# An antibody Fv against Acinetobacter TerC

The target is the tellurium resistance protein TerC from Acinetobacter, or possibly a single domain of it. The antibody's site is a largely helical surface that mixes aliphatic side chains with polar and charged ones.

Target sequence: MTYTELQIKLLEMGLSIKDLATLLGMNPNSITNYKSAGIIPLNLAITVTLIANLKKVDLSPEEIINEVKRRHANNLIENN

Starting Fv: VH: QITLKESGPTLVKPTQTLTLTCTFSGFSLSTLDQSVSWIRQPPGKALEWLASIYYNDYKRYNPSLKSRLTVTKDTSKNQVVLTMTNMDPVDTATYYCARLNGRLGVYWGQGTLVTVSS VL: DIQMTQSPSSLSTSVGDRVTITCRASQDILGDVAWYQQKPGKAPKLLIYDADKLESGVASRFSGSGSGTDFTFTISSLQPEDVATYFCQQDYTFIYTFGQGTKLEIK

A model of the two together, with the target as the first chain:
Amino acid sequence: MTYTELQIKLLEMGLSIKDLATLLGMNPNSITNYKSAGIIPLNLAITVTLIANLKKVDLSPEEIINEVKRRHANNLIENN
Amino acid sequence: QITLKESGPTLVKPTQTLTLTCTFSGFSLSTLDQSVSWIRQPPGKALEWLASIYYNDYKRYNPSLKSRLTVTKDTSKNQVVLTMTNMDPVDTATYYCARLNGRLGVYWGQGTLVTVSS
Amino acid sequence: DIQMTQSPSSLSTSVGDRVTITCRASQDILGDVAWYQQKPGKAPKLLIYDADKLESGVASRFSGSGSGTDFTFTISSLQPEDVATYFCQQDYTFIYTFGQGTKLEIK
């Protein structure tokens, strides 16, 4: 997935780069830095593709992602 | 060696449809991230973007002109075609085709003046 | 729709002077700004892309800065060949918007 293809997918979903960064717990600059390379990392490409497909079947990517974030935070606390 | 050249009529009557062809060389629209854009400039006025078409057939149009514009490509001929309906004297301008990707390089055609008058 | 408001509309100054031209975007466009030079009867020439990156083959006296909504284009020492119209361009949402231009003249 190229940076151009990422931008197209986000536009089709009604999301900005900032919206994606917030959803994934990333700095917007971490995403925009891929513009010069032209290719985005595979894990980001997979994540965006899954988000788009979830929206197509009326599932909430936000609910799924926020649950993953919540469980991860709990795991870090329990690993003390 | 990347070049783009606009061709088509230089005089169009009001209400007629304008068809312009961009013929380019030195790159292919089948190549990843490539695109061609159409821009016009009325005499003495600002540039106005009209439309863009991408390697994957993604298309974008100026929202204020979208109902009048169609952009298509023929990748085998290295051509992009712009169609603009219902021409009016205010549409008199120099029309450019260009590749506007700063990462891959920016190249403009020489432009073609299209005059719309009775 | 993203508007680009450019200032000033015209400027007359002397060879060797520092020139500053500004563009303001109607919304946050991160760094998706380019600056062009256009001479009469010619197609625009790209000088600066991504707000602050100098295009290959462009003289180092040209520079750009800014992010978000406020962008600046600078000629550090004006040369006679720099007489032209200069304008900004954004492409943040695959919609290109151009500033109205700044006509630069030498006294």

Residues are numbered sequentially along each chain, without an antibody numbering scheme. All structures and binding effects described here are computed, and none is measured in a laboratory.

In the starting model, heavy CDR-H1 and CDR-H2 lie along the target's N-terminal stretch, meeting Thr2, Thr4, Glu5, Ile8 and Leu11, while CDR-H3 reaches target Ser36 and Gly38. The light chain shares the N-terminal helix, rests against target Ile17, and pairs aspartates with target Lys18 and Lys35. Each mutant is made from and compared with the parent, meaning the best design so far.

## Heavy p.Asp33Gly

Heavy Asp33, in CDR-H1, lies against target Thr2 and hydrogen-bonds to it. If it becomes glycine, predicted binding goes down. The mutant cannot be placed reliably on the target, but glycine has no side chain to make that bond, which may account for the loss. The parent is kept.

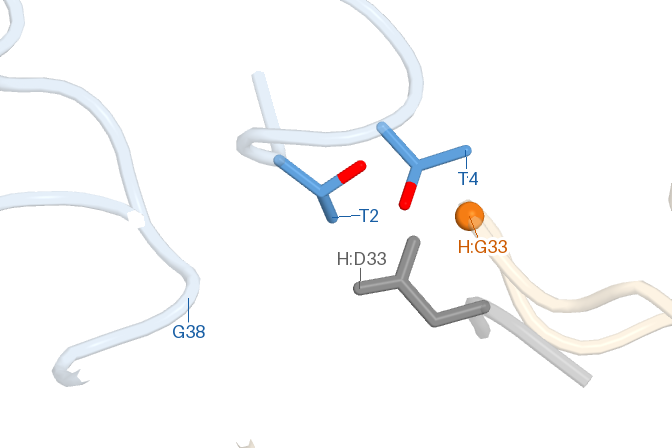
Heavy p.Asp33Gly is shown with the old side chain in gray, the new residue in orange, and target Thr2, Thr4 and Gly38 in blue. Dashes in these pictures mark polar contacts in a single prediction; the text goes by what most predictions agree on, which may be fewer bonds.

## Light p.Asp32Ser

Light Asp32, in CDR-L1, forms a salt bridge with target Lys35. Serine here is expected to leave binding about as it is. The mutant's pose is uncertain, though light Asp50, which pairs with the same lysine in the parent, may make this charge dispensable. Aspartate stays.

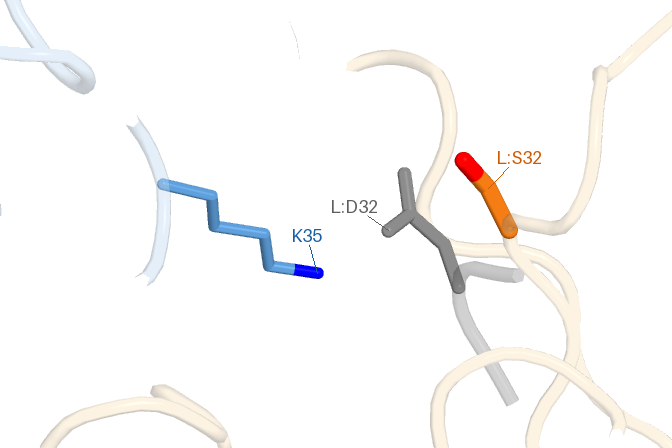
Light p.Asp32Ser is shown beside target Lys35.

## Heavy p.Tyr58Phe

Heavy Tyr58, in CDR-H2, rests on target Ile8, and phenylalanine removes only its hydroxyl. The mutant's predicted affinity rises above the parent's. The ring now meets target Leu11 as well as Ile8, plausibly because a wholly nonpolar ring suits this aliphatic patch. Nearby, heavy Asp33 takes over from heavy Tyr54 against target Thr4. This mutant becomes the parent.

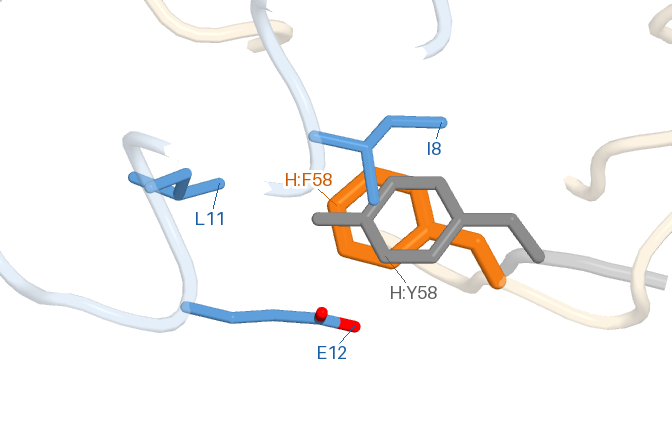
Heavy p.Tyr58Phe is shown with target Ile8, Leu11 and Glu12.

## Light p.Tyr92Asn

Light Tyr92, in CDR-L3, only grazes target Ser16. With asparagine in its place, computed binding stays roughly put. The shorter side chain makes no lasting contact, suggesting that the ring contributes little in this parent. The mutation is not kept.

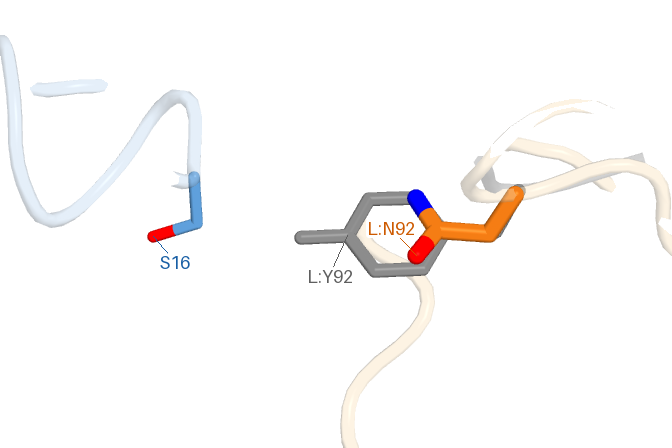
Light p.Tyr92Asn is shown with target Ser16.

## Light p.Phe94Leu

Light Phe94, in CDR-L3, lies across target Thr4, Gln7 and Ile8. Changing it to leucine is expected to improve binding greatly. Leucine settles against target Gln7 and Leu11, while heavy Tyr54 gains target Thr4 and Ile8 and heavy Phe58 extends to target Glu12. The smaller side chain may let the heavy chain close onto the helix, outweighing a lost salt bridge between light Asp28 and target Lys18. The mutation joins heavy p.Tyr58Phe in the parent.

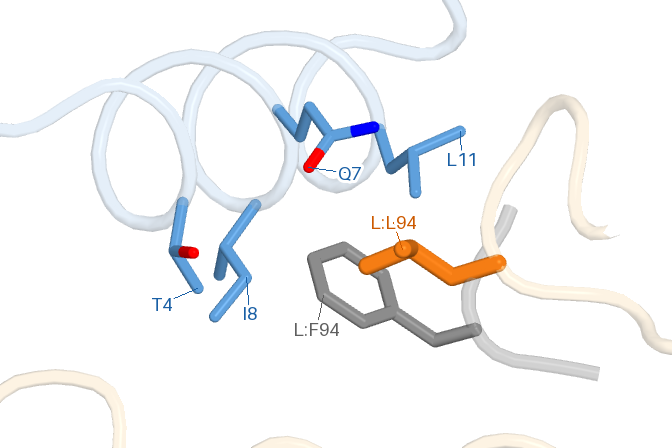
Light p.Phe94Leu is shown with target Thr4, Gln7, Ile8 and Leu11.

## Heavy p.Asp33Tyr

Heavy Asp33 now touches target Thr2 and Thr4, hydrogen-bonding to the former, and sits near the like charge of target Glu5. With tyrosine here, modelled affinity sinks far below the parent's. No dependable pose emerges. Any relief of charge repulsion is presumably outweighed by the added bulk or the loss of aspartate's hydrogen bond. The parent stands.

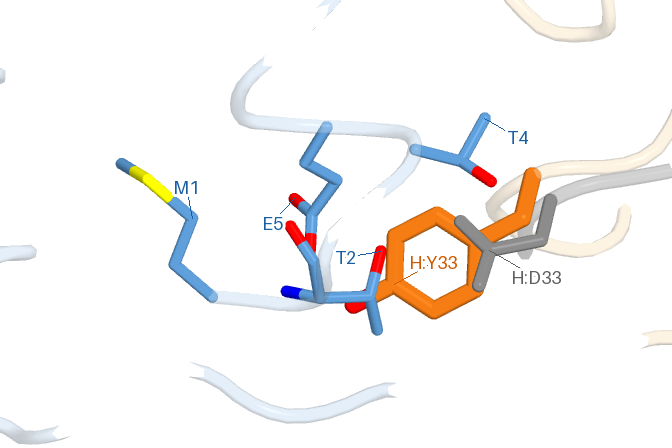
Heavy p.Asp33Tyr is overlaid on the parent's pose, with target Met1, Thr2, Thr4 and Glu5.

## Heavy p.Asp33Gln + light p.Asp28Glu

Heavy Asp33 hydrogen-bonds to target Thr2, and light Asp28, in CDR-L1, bonds through its backbone to target Lys18. If they are lengthened to glutamine and glutamate respectively, predicted binding drops steeply.

The glutamine touches target Thr2 and Gly38, but its hydrogen bonds go to the backbone of target Tyr3 and Thr4. The glutamate forms a salt bridge with Lys18. Meanwhile, packing is lost between heavy Leu32 and target Glu5, heavy Phe58 and target Glu12, and light Asp50 and target Lys35. The new polar contacts may come at the expense of overall fit. Neither mutation can be blamed alone, and neither is kept.

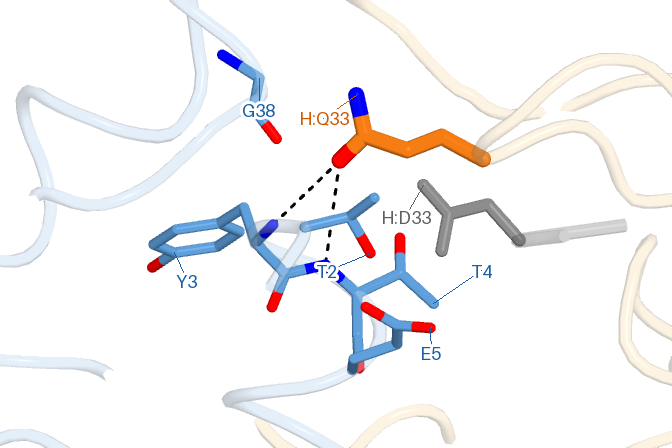
Heavy p.Asp33Gln is shown with target Thr2, Tyr3, Thr4, Glu5 and Gly38.

## Heavy p.Asp33Trp

Tryptophan replaces heavy Asp33 beside target Thr2 and Thr4. This is expected to weaken binding severely. The mutant has no trustworthy pose, but the result fits a position that prefers a compact hydrogen-bond acceptor to a large ring. Aspartate is retained.

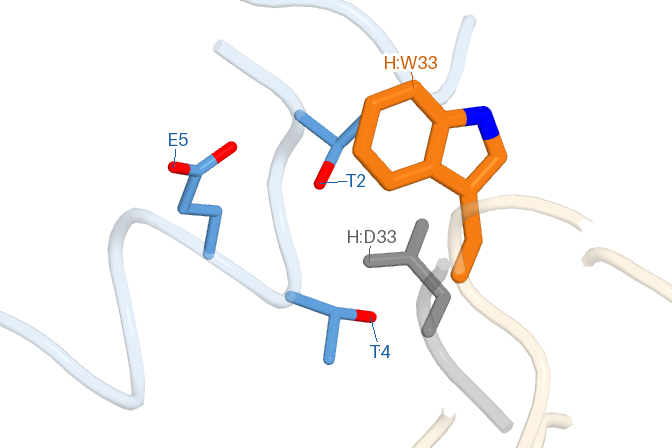
Heavy p.Asp33Trp is shown with target Thr2, Thr4 and Glu5.

## Heavy p.Asn56Leu + light p.Tyr92Trp

Heavy Asn56, in CDR-H2, brushes target Ile8. Light Tyr92, in this parent, hydrogen-bonds to target Ser16 and leans on target Lys18. With leucine and tryptophan in their respective places, computed affinity falls far below the parent's.

The leucine meets target Glu5, and the tryptophan trades tyrosine's contacts for target Ile17. Polar contacts appear elsewhere, but heavy Tyr54 leaves Ile8. A nonpolar group against a carboxylate and the missing Ser16 bond are both plausible costs, which this mutant cannot separate. The parent is unchanged.

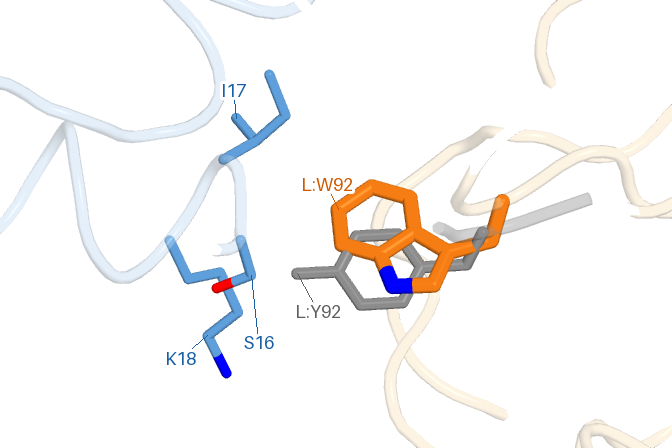
Light p.Tyr92Trp is shown with target Ser16, Ile17 and Lys18.

## Light p.Lys53Thr

Light Lys53, in CDR-L2, makes only glancing contact with target Ser36. If it becomes threonine, predicted binding holds about steady. Threonine finds no persistent partner, as might be expected at the edge of the interface. Lysine stays.

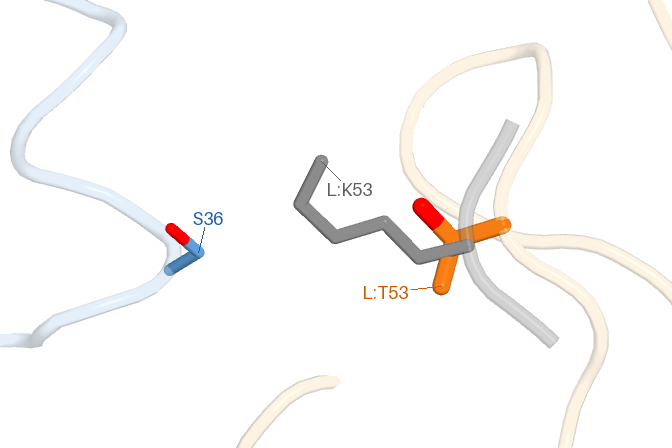
Light p.Lys53Thr is shown with target Ser36.

## Light p.Asp28Tyr + light p.Lys53Ser

Tyrosine replaces light Asp28, whose backbone bonds to target Lys18, and serine replaces light Lys53 near target Ser36. The pair is expected to weaken binding greatly. Neither new residue holds a contact, light Leu30 leaves target Lys18 and Pro28, and light Tyr92 loses its bond to target Ser16. Since position 53 tolerates threonine, the new tyrosine is the likelier cause, though it is not tested alone. Both mutations are dropped.

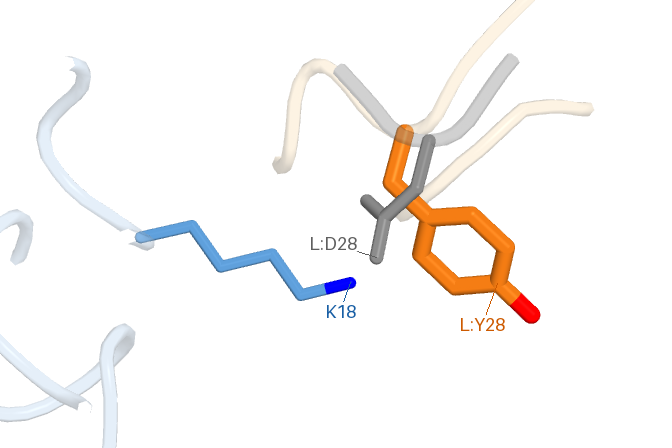
Light p.Asp28Tyr is shown with target Lys18.

## Heavy p.Arg103Asn

Heavy Arg103, in CDR-H3, lies against target Ser36 and Gly38. The asparagine mutant's predicted affinity sinks far below the parent's. The new side chain only skims target Lys35, Ser36 and Gly38. Contacts also shift far away, with heavy Leu32 leaving target Glu5 and light Leu30 leaving target Lys18 while others form. Shorter reach may therefore be only part of the cause. Arginine is kept.

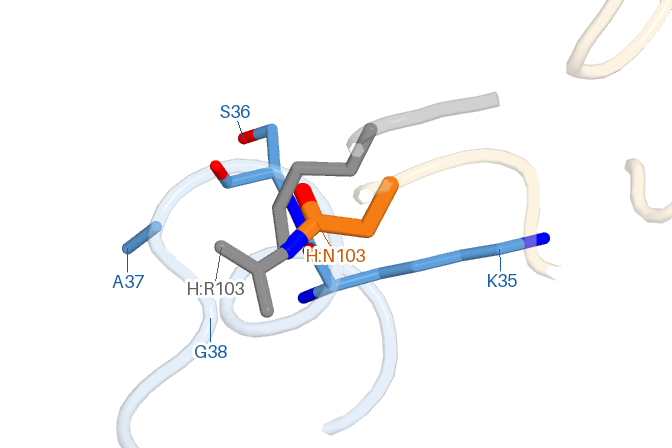
Heavy p.Arg103Asn is shown with target Lys35, Ser36, Ala37 and Gly38.

## Light p.Asp28Ser + light p.Leu30Ile

In CDR-L1, light Asp28 bonds through its backbone to target Lys18, and light Leu30 nestles among target Ile17, Lys18 and Pro28. If they become serine and isoleucine, modelled binding goes down sharply. Serine scarcely reaches Lys18, isoleucine shifts to target Pro28, Asn29 and Thr32, and light Tyr92 comes away from Lys18. A looser hold around that lysine is a likely cost, and either mutation could be responsible. The parent stands.

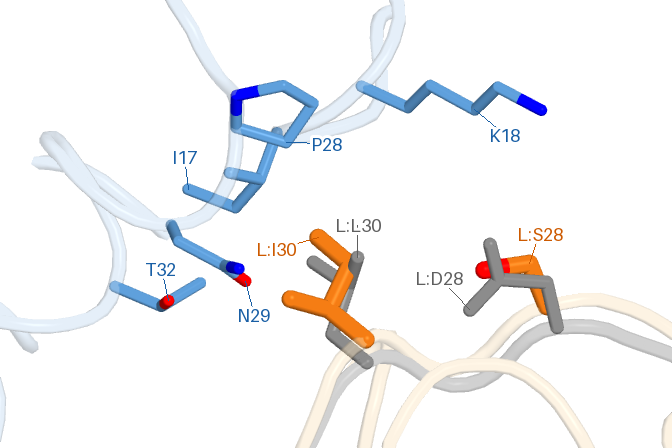
Light p.Asp28Ser + light p.Leu30Ile is shown with target Ile17, Lys18, Pro28, Asn29 and Thr32.

## Heavy p.Tyr55Lys + light p.Leu94Phe

Heavy Tyr55, in CDR-H2, lightly touches target Glu5 and Ile8, while light Leu94 sits on target Gln7 and Leu11. Lysine at the first position and a return to phenylalanine at the second are expected to weaken binding drastically. The complex cannot be modelled with confidence. Phenylalanine already ranks far below leucine as a single change and could explain the drop, leaving lysine's effect unknown. Neither mutation is carried forward.

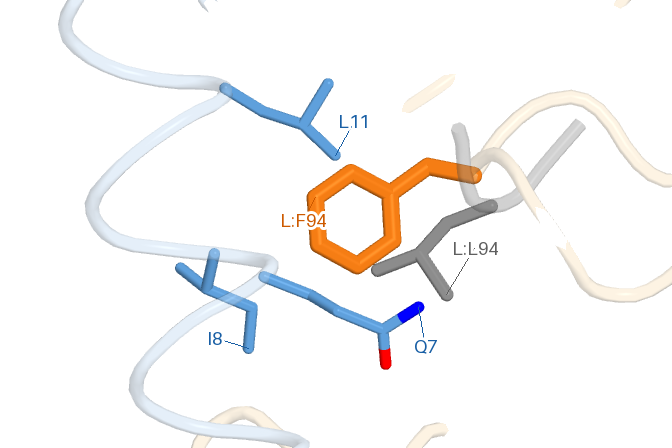
Light p.Leu94Phe is overlaid on the parent's pose, with target Gln7, Ile8 and Leu11.

## Heavy p.Arg103Asp

Aspartate reverses the charge of heavy Arg103, which rests on target Ser36 and Gly38. The mutant's computed affinity stays about level with the parent's. Aspartate just brushes target Lys35 and Ser36, and light Asp28 regains its salt bridge to target Lys18. The local contacts resemble those of asparagine and do not explain the very different outcome, although attraction to Lys35 could compensate. The parent keeps arginine.

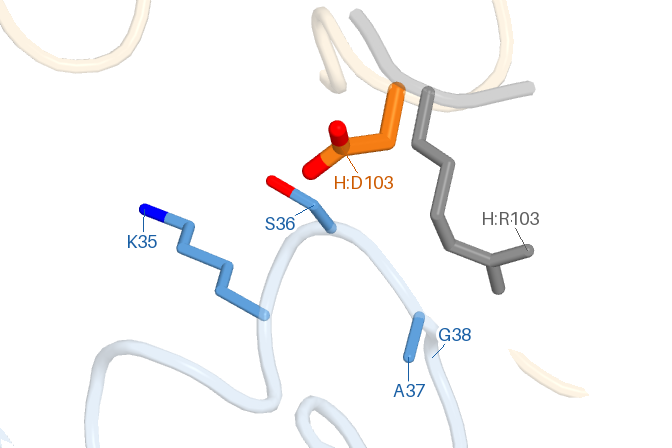
Heavy p.Arg103Asp is shown with target Lys35, Ser36, Ala37 and Gly38.

## Heavy p.Tyr54Gln

Heavy Tyr54, in CDR-H2, covers target Thr4 and Ile8. If glutamine takes its place, predicted binding goes down. Glutamine hardly reaches either residue, and heavy Leu32 and Asp33 lose some packing, although new contacts form elsewhere. A flexible amide probably covers this face of the helix less well than a broad ring. Tyrosine stays.

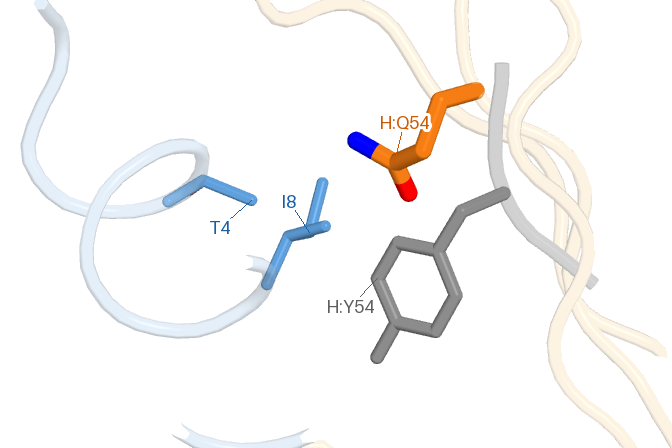
Heavy p.Tyr54Gln is shown with target Thr4 and Ile8.

## Heavy p.Tyr55Trp + heavy p.Gly102Thr

Heavy Tyr55 is in marginal contact with target Glu5 and Ile8, and heavy Gly102, in CDR-H3, has no regular partner on the target. Tryptophan and threonine, respectively, are together expected to improve binding.

Tryptophan spreads over target Thr4, Glu5 and Ile8, while threonine makes no lasting contact. Target Lys18 gains a salt bridge with light Asp28 but loses that residue's backbone bond and its packing with light Leu30 and Tyr92. Fuller coverage of the helix by the indole is a plausible explanation, though threonine might contribute by shaping its loop. Both mutations enter the parent.

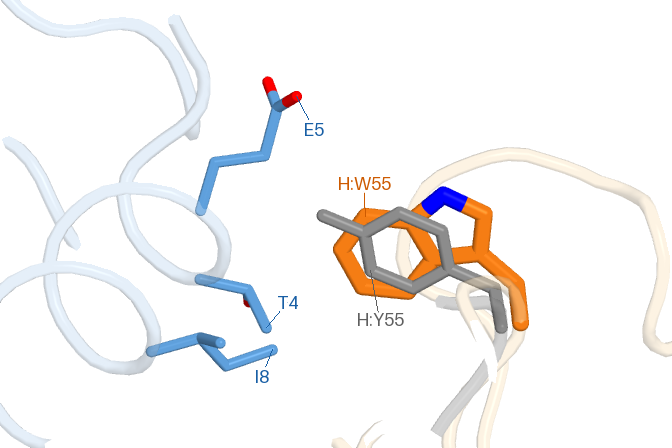
Heavy p.Tyr55Trp is shown with target Thr4, Glu5 and Ile8.

## Heavy p.Asp33Lys

Heavy Asp33 still touches and hydrogen-bonds to target Thr2. The lysine mutant's predicted affinity falls below the parent's. Lysine forms a salt bridge with target Glu5, but the Thr2 bond is gone and heavy Leu32 lifts off both target residues. The new charge pair apparently does not repay those losses, and aspartate is retained.

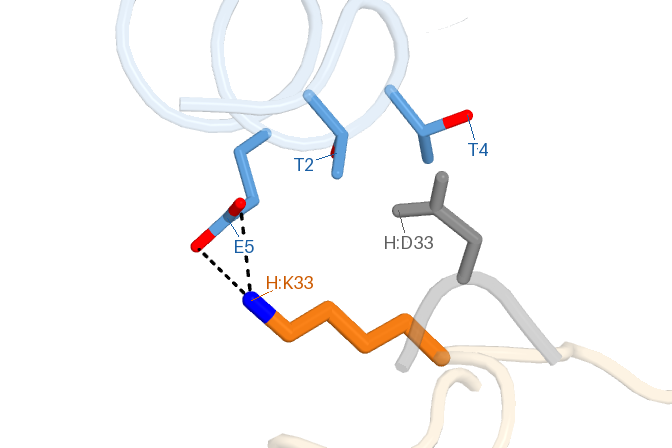
Heavy p.Asp33Lys is shown with target Thr2, Thr4 and Glu5.

## The resulting design

The best design of the series carries heavy p.Tyr55Trp + heavy p.Tyr58Phe + heavy p.Gly102Thr + light p.Phe94Leu. It is predicted to bind far better than the starting Fv, and its interface is modelled with confidence.

Final Fv: VH: QITLKESGPTLVKPTQTLTLTCTFSGFSLSTLDQSVSWIRQPPGKALEWLASIYWNDFKRYNPSLKSRLTVTKDTSKNQVVLTMTNMDPVDTATYYCARLNTRLGVYWGQGTLVTVSS VL: DIQMTQSPSSLSTSVGDRVTITCRASQDILGDVAWYQQKPGKAPKLLIYDADKLESGVASRFSGSGSGTDFTFTISSLQPEDVATYFCQQDYTLIYTFGQGTKLEIK

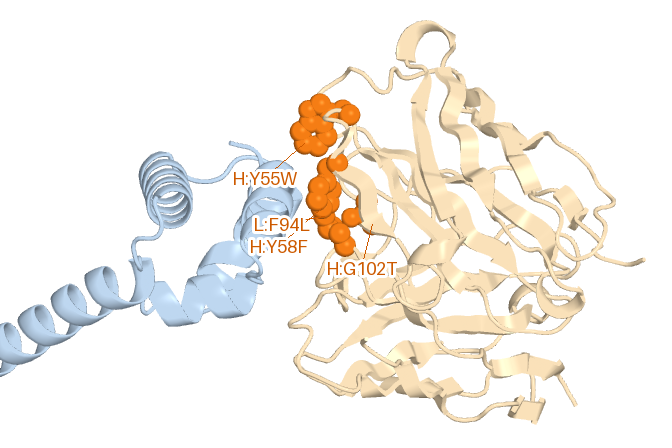
The whole final complex is shown with the target in pale blue, the binder in pale orange, and the side chains that differ from the start as orange spheres.

## What TerC asks of a binder

The predictions favor well-fitted nonpolar coverage of the target's N-terminal helix, especially Thr4, Ile8 and Leu11. Rings in CDR-H2 supply much of it: heavy Tyr54, heavy Phe58 and heavy Trp55, the last assessed only together with heavy Thr102. Size has to suit the position, since at light 94, on the same helix, leucine is strongly preferred to phenylalanine.

Around this patch, the predictions favor specific polar partners. Heavy Asp33, hydrogen-bonded to target Thr2, outranks every replacement tried. Light Asp28, Leu30 and Tyr92 are best kept around target Ser16, Lys18 and Pro28, although the evidence comes from double mutants and an earlier parent tolerates asparagine at 92. Target Lys35 is met by acidic side chains, light Asp32, Asp50 and Asp91.

The models leave some latitude for serine at light 32, threonine at light 53 and aspartate at heavy 103. They disfavor asparagine at heavy 103, glutamine at heavy 54, and glycine, lysine or large rings at heavy 33. They also caution against adding a salt bridge or hydrogen bond at the price of the surrounding packing.